A nanobody against a Tsi6 domain-containing protein

The starting design was a nanobody that sat against a mostly helical surface of a Tsi6 domain-containing protein from Rheinheimera, engaging it with all three binding loops (CDRs). The structures and binding effects described here were computed rather than measured.

Target sequence: MGTKRDMLDQQLLSAAFESINTHLKYEKGNLGLEIIRSQLQWLLDYARGNTLTGSKLKDIALGQLAMREVETLDMELAEKLYEIQSVVNEIK

Starting nanobody: QVQLVESGGGLVQAGGSLRLSCAASGYIDSIVIIGWFRQAPGKEREGVAAMLVSDGKILYADSVKGRFTISRDKGKNTVYLQMDSLKPEDTATYYCAAITTDPGGRNSFQWGQGTQVTVSS

Backbone model:
Amino acid sequence: MGTKRDMLDQQLLSAAFESINTHLKYEKGNLGLEIIRSQLQWLLDYARGNTLTGSKLKDIALGQLAMREVETLDMELAEKLYEIQSVVNEIK
Amino acid sequence: QVQLVESGGGLVQAGGSLRLSCAASGYIDSIVIIGWFRQAPGKEREGVAAMLVSDGKILYADSVKGRFTISRDKGKNTVYLQMDSLKPEDTATYYCAAITTDPGGRNSFQWGQGTQVTVSS
């Protein structure tokens, strides 16, 4: 739905995606960070209108992943992920 | 709620193989991510392999790529970890873990009891 997609802040998503990629340069192969990157990529595609449906919104688990994998590394990124998860929870 | 029970751990020589099983029960339709973590004594927990359930995407930690394979038997609600070419550094307690989402969108995290894998040199 175009209205649901518009609630997602593409600049915030892009900033989180770039930050996760930077962390992955130093934490190569970290499974939790790879999962976060995969979910951020899907959300970017969704926000840009490049997916058929919003059916995977219910699968987004950035909040749990941020708490377990990110807070000790980068609280600013964790907060971005929490903000993104909050919007996902409202639109799914 | 989801319950996870691991089995299949044991003692094996370096170069050997083991297959771990994780039986999931309860409200398994709520699972959105399922996989394996491990923790060795004195070390931090690390993710090993995960499956994103809705599209079947599989991710591995670099330390196990090419040696470990995650798979799922949908009919038996069981997830497996095939571990080949085992090394002493793979010695750890292995935990099955899942992230679930309830109808209200809340995520929660479930761990099993763990199964010990010991790889002797």

Numbering is sequential along each chain, not by an antibody scheme. Binder I33, A50, L52 and L59 covered the target helix bearing L31, E34 and I35. Binder V32 and S54 met target D59, and binder D55 formed a salt bridge with target K56. From CDR3, I99, N107 and F109 lay along target A61, Q64, L65 and R68.

The first variant, L52F in CDR2, was predicted to bind better. Leucine had rested on target I35, while phenylalanine also reached Q39, probably because its broad ring covered more of the helix. Elsewhere, a backbone hydrogen bond formed between binder D62 and target G29, and one from binder N107 to target Q64 disappeared. L52F was carried forward.

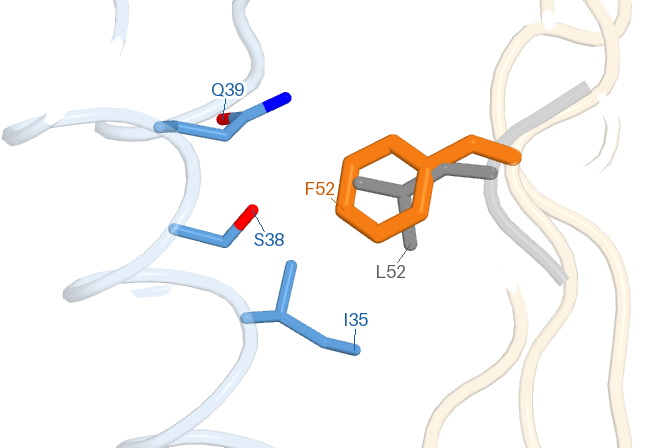
L52F beside target I35, S38 and Q39, with the old side chain gray, the new one orange and target residues blue. In every panel, a dashed line is a polar contact in that particular model; the description keeps to bonds found in a majority of the models.

Combining S54D and G105A made predicted binding far weaker than for the best design so far, with no reliable placement on the target. Binder S54 had hydrogen-bonded to target D59, and the G105 backbone to target K92. Aspartate may have repelled D59, or alanine may have strained CDR3, but the effects could not be separated.

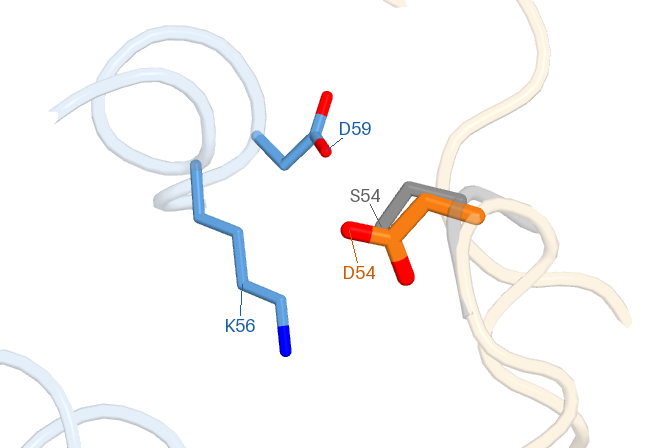
S54D with target K56 and D59.

I28T in CDR1 left predicted binding about the same and was not kept. Neither side chain made lasting contact with the target, which probably explains the indifference, although hydrogen bonds shifted in CDR3.

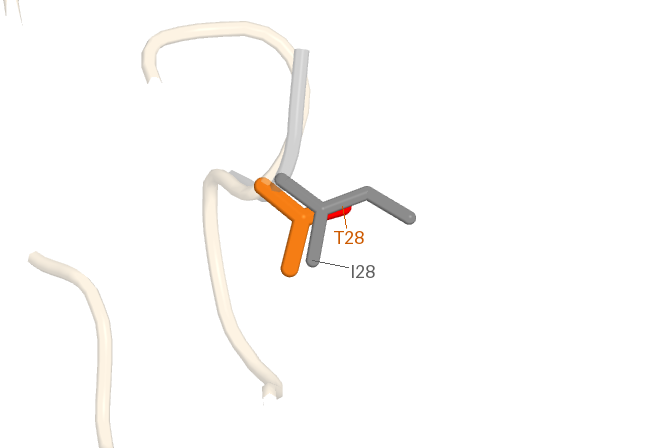
I28T, with no target residue near enough to draw.

The CDR3 variant N107L was predicted to bind far worse. Asparagine had lain against target A61, whereas the leucine variant had no convincing binding geometry. The two are similar in size, so this site may have needed the amide's polarity or flat shape.

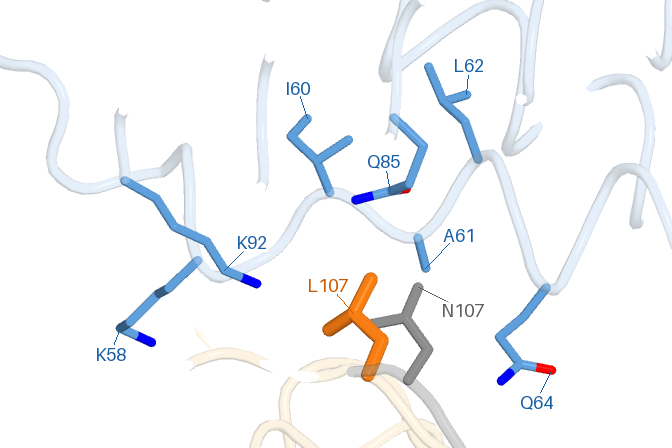
N107L among target residues including A61, Q64 and K92.

With V32I and L59F together, predicted binding was stronger. Isoleucine kept valine's contact with target D59. Binder L59 had touched target E34 and I35, and phenylalanine extended this to L31 and S38 along the same helix face. Among other shifts, binder F52 reached target D59, binder N107 regained its bond to Q64, and binder T101 lost one to the K58 backbone. Broader helix coverage plausibly helped, though neither change was tested alone here. Both were kept.

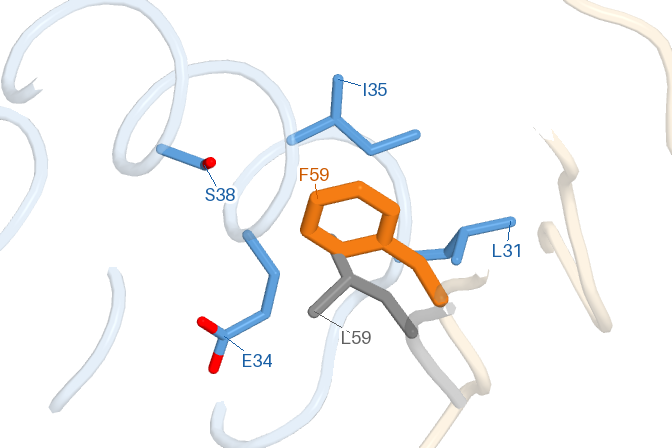
L59F against target L31, E34, I35 and S38.

T101N in CDR3 was predicted to bind better than that design. Threonine had only grazed target K92, but asparagine hydrogen-bonded to it. Its amide oxygen extends farther than a threonine hydroxyl and is a good acceptor for lysine, a likely reason for the gain. The best design so far now carried L52F, V32I, L59F and T101N.

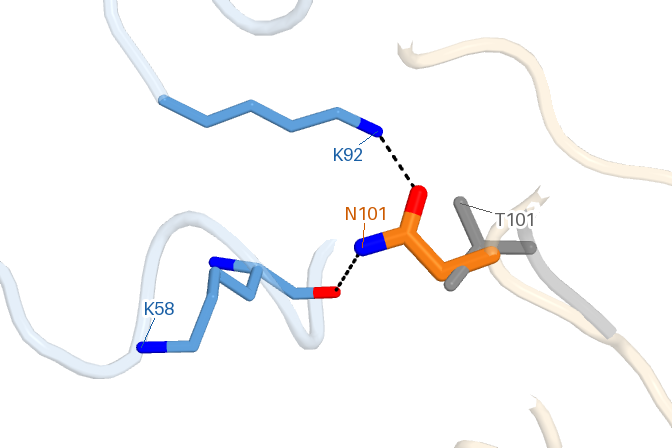
T101N near target K58 and K92.

Pairing N101S with F109I gave far weaker predicted binding. The shorter serine scarcely reached target K92, giving up the hydrogen bond. Binder F109 had lain on target R68, whereas isoleucine met Q64 and left R68 to binder W111. Aromatic rings pair well with arginine's flat, charged end, so either loss could have mattered.

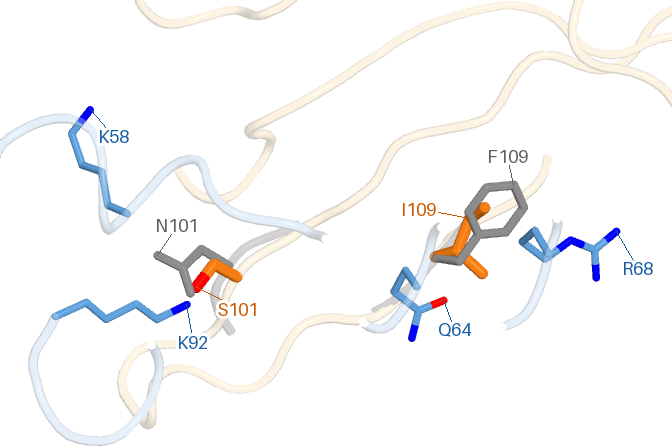
F109I and N101S with target K58, Q64, R68 and K92.

A variant carrying I32W and I99N was predicted to bind worse. Binder I32 had touched target D59, and I99 had covered A61, Q64 and L65. The nanobody now sat differently, with tryptophan against target L65, R68 and E69, and asparagine hydrogen-bonding to N30, E69 and the L31 and G32 backbone. Added bulk or lost nonpolar surface may have displaced it, and the new contacts apparently did not compensate.

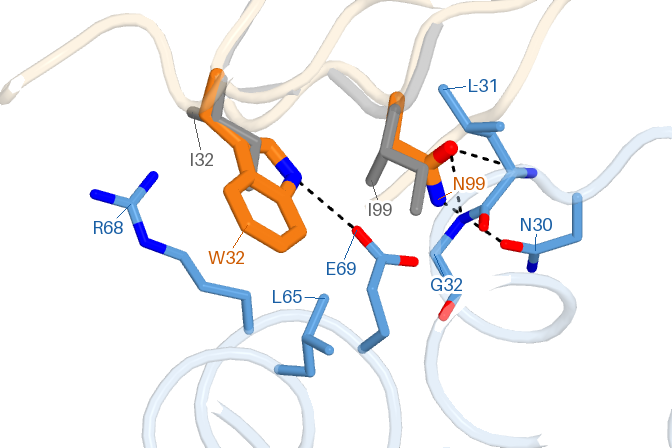
I99N and I32W near target N30, L31, L65, R68 and E69, with the old binder laid onto the new pose.

After F59W, predicted binding was far weaker. Phenylalanine had spanned target L31, E34, I35 and S38, but the tryptophan variant could not be placed with confidence. The double ring was probably too large or awkwardly shaped for that helix face.

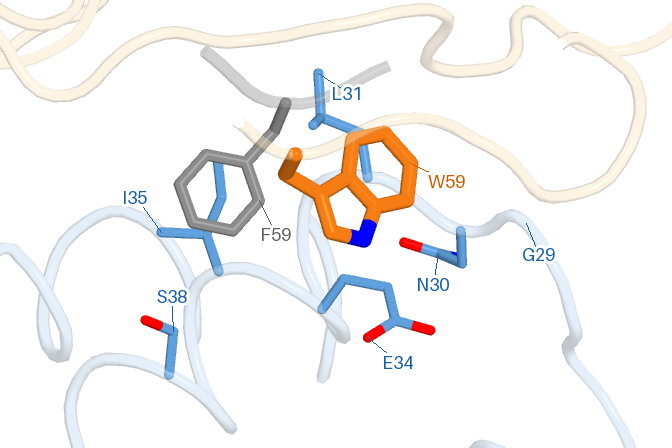
F59W beside target L31, E34, I35 and S38.

F59W combined with F109V was also predicted to bind far worse, again without a dependable pose. Valine removed the ring that had met target R68, but since F59W alone had been so costly, this said little about position 109.

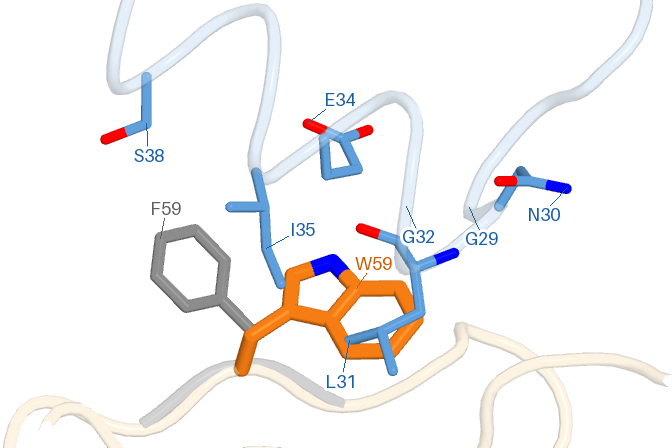
F59W near target L31, E34, I35 and S38, with the variant laid onto the earlier design's pose.

The change N101Q weakened predicted binding. Glutamine, one methylene longer, bonded to the backbone of target K58 instead of to K92, and binder N107 gained a bond to the target I60 backbone. Taken with threonine and serine, this suggested that asparagine had the reach best suited to K92.

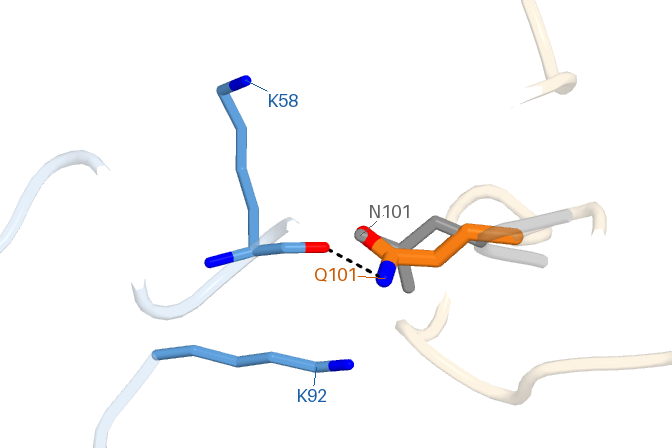
N101Q with target K58 and K92.

With F109Y, the nanobody was predicted to bind worse. Tyrosine stayed on target R68 and added Q64, while binder F37 and W111 also met R68 and binder I99 lost Q64. These contacts did not clearly explain the result, though accommodating the hydroxyl may have disturbed nearby packing.

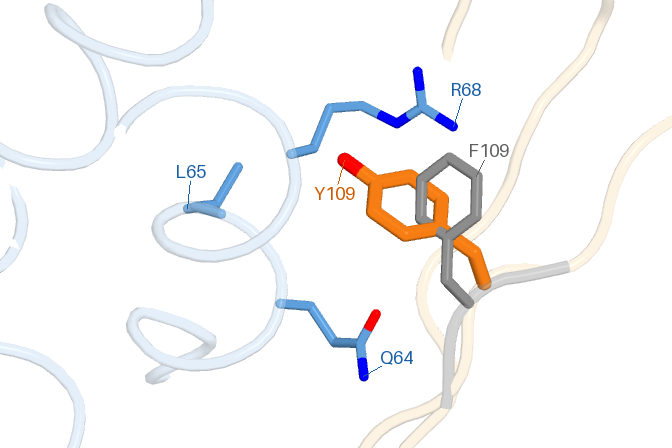
F109Y beside target Q64, L65 and R68.

Predicted binding became far weaker with I33S in CDR1, and no trustworthy pose emerged. In the best design so far, isoleucine only brushed target A61, so direct contact hardly accounted for this. Its nonpolar bulk may have supported the binder's own loops.

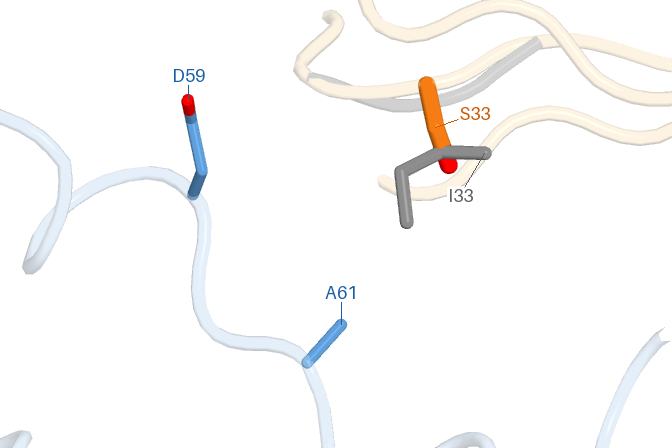
I33S near target D59 and A61, with the variant laid onto the earlier design's pose.

The variant with I32L and S54I was predicted to bind far worse, and its placement was uncertain. Both original residues had met target D59. Isoleucine cannot supply serine's side-chain hydrogen bond, and leucine branches differently from isoleucine, so either change could have been responsible.

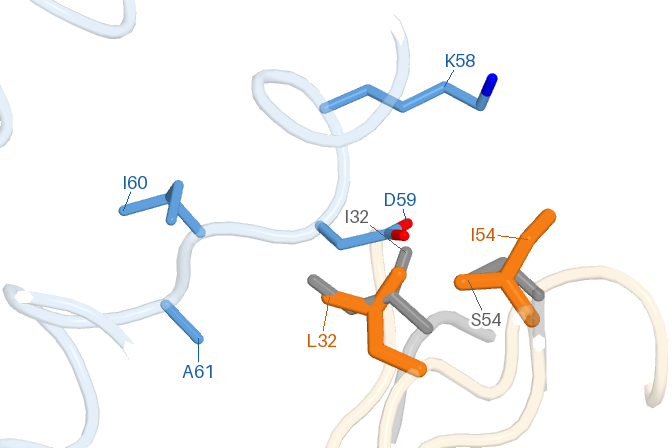
I32L and S54I with target K58, D59, I60 and A61.

F59L together with N101S made predicted binding much weaker. Leucine retained target E34 and I35 but gave up L31 and S38, while serine only skimmed K58 and K92. Binder F52 also left target D59. The variant thus surrendered contacts gained earlier at two sites, though each one's share of the cost was unknown.

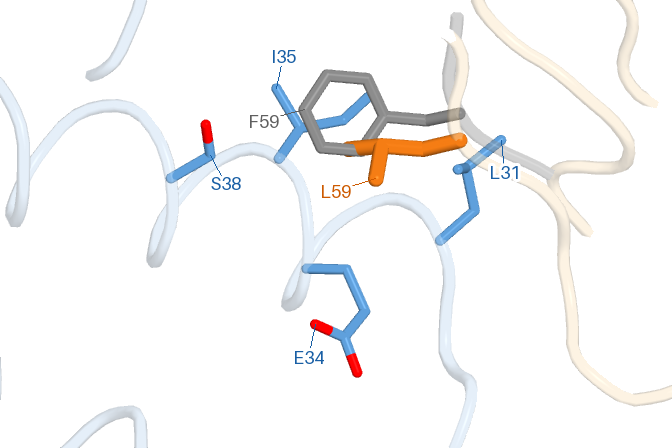
F59L against target L31, E34, I35 and S38.

A nanobody bearing I32L and G105R was predicted to bind far worse. Leucine made only marginal contact with target D59, where isoleucine had packed. Arginine found no stable partner, and both the position 105 backbone and binder N101 lost their bonds to target K92. Positive charge near that lysine, lost glycine flexibility or leucine's shape could each have contributed.

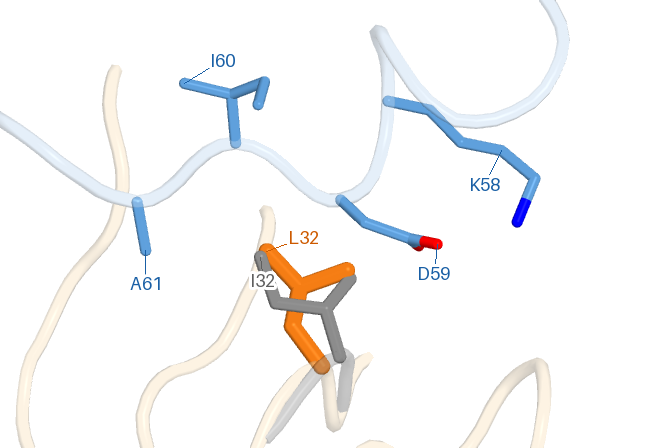
I32L near target K58, D59, I60 and A61.

F59A gave far weaker predicted binding and no well-defined complex. A methyl group could hardly replace a ring spanning target L31 to S38. Alongside leucine and tryptophan, this pointed to a narrow preference in size and shape at binder position 59.

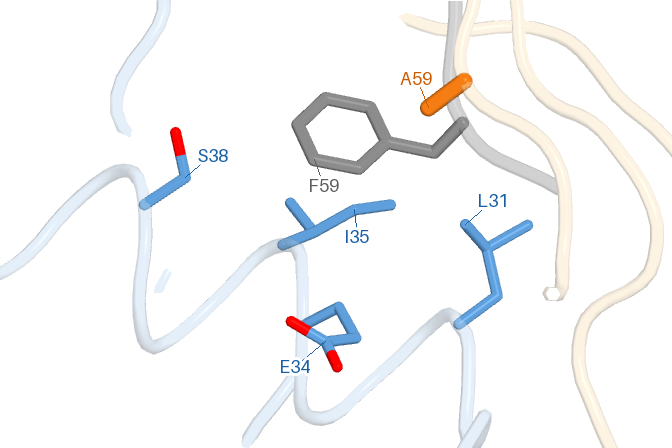
F59A with target L31, E34, I35 and S38.

The best design overall carried V32I, L52F, L59F and T101N. It was predicted to bind far better than the start, with a confidently modelled interface.

Final nanobody: QVQLVESGGGLVQAGGSLRLSCAASGYIDSIIIIGWFRQAPGKEREGVAAMFVSDGKIFYADSVKGRFTISRDKGKNTVYLQMDSLKPEDTATYYCAAITNDPGGRNSFQWGQGTQVTVSS

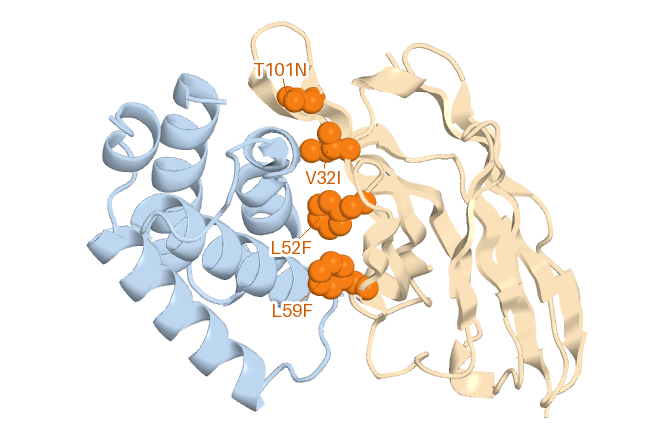
The final complex, with the target pale blue, the binder pale orange and side chains that differ from the start as orange spheres.

Against this target, the predictions favored phenylalanines at binder positions 52 and 59 to cover the helix from L31 to Q39, and asparagine at 101 to hydrogen-bond with target K92. They also favored keeping binder I33, N107 near target Q64, and F109 against target R68. Less certainly, because the evidence came from paired changes, they favored binder I32 and a small hydrogen-bond donor at 54 beside target D59, nonpolar I99 over target A61 and L65, and glycine at 105 beside K92. The changes they disfavored were tryptophan or alanine at binder position 59, a longer amide at 101, leucine at 107, tyrosine at 109 and serine at 33, and possibly any like charge brought next to target D59 or K92.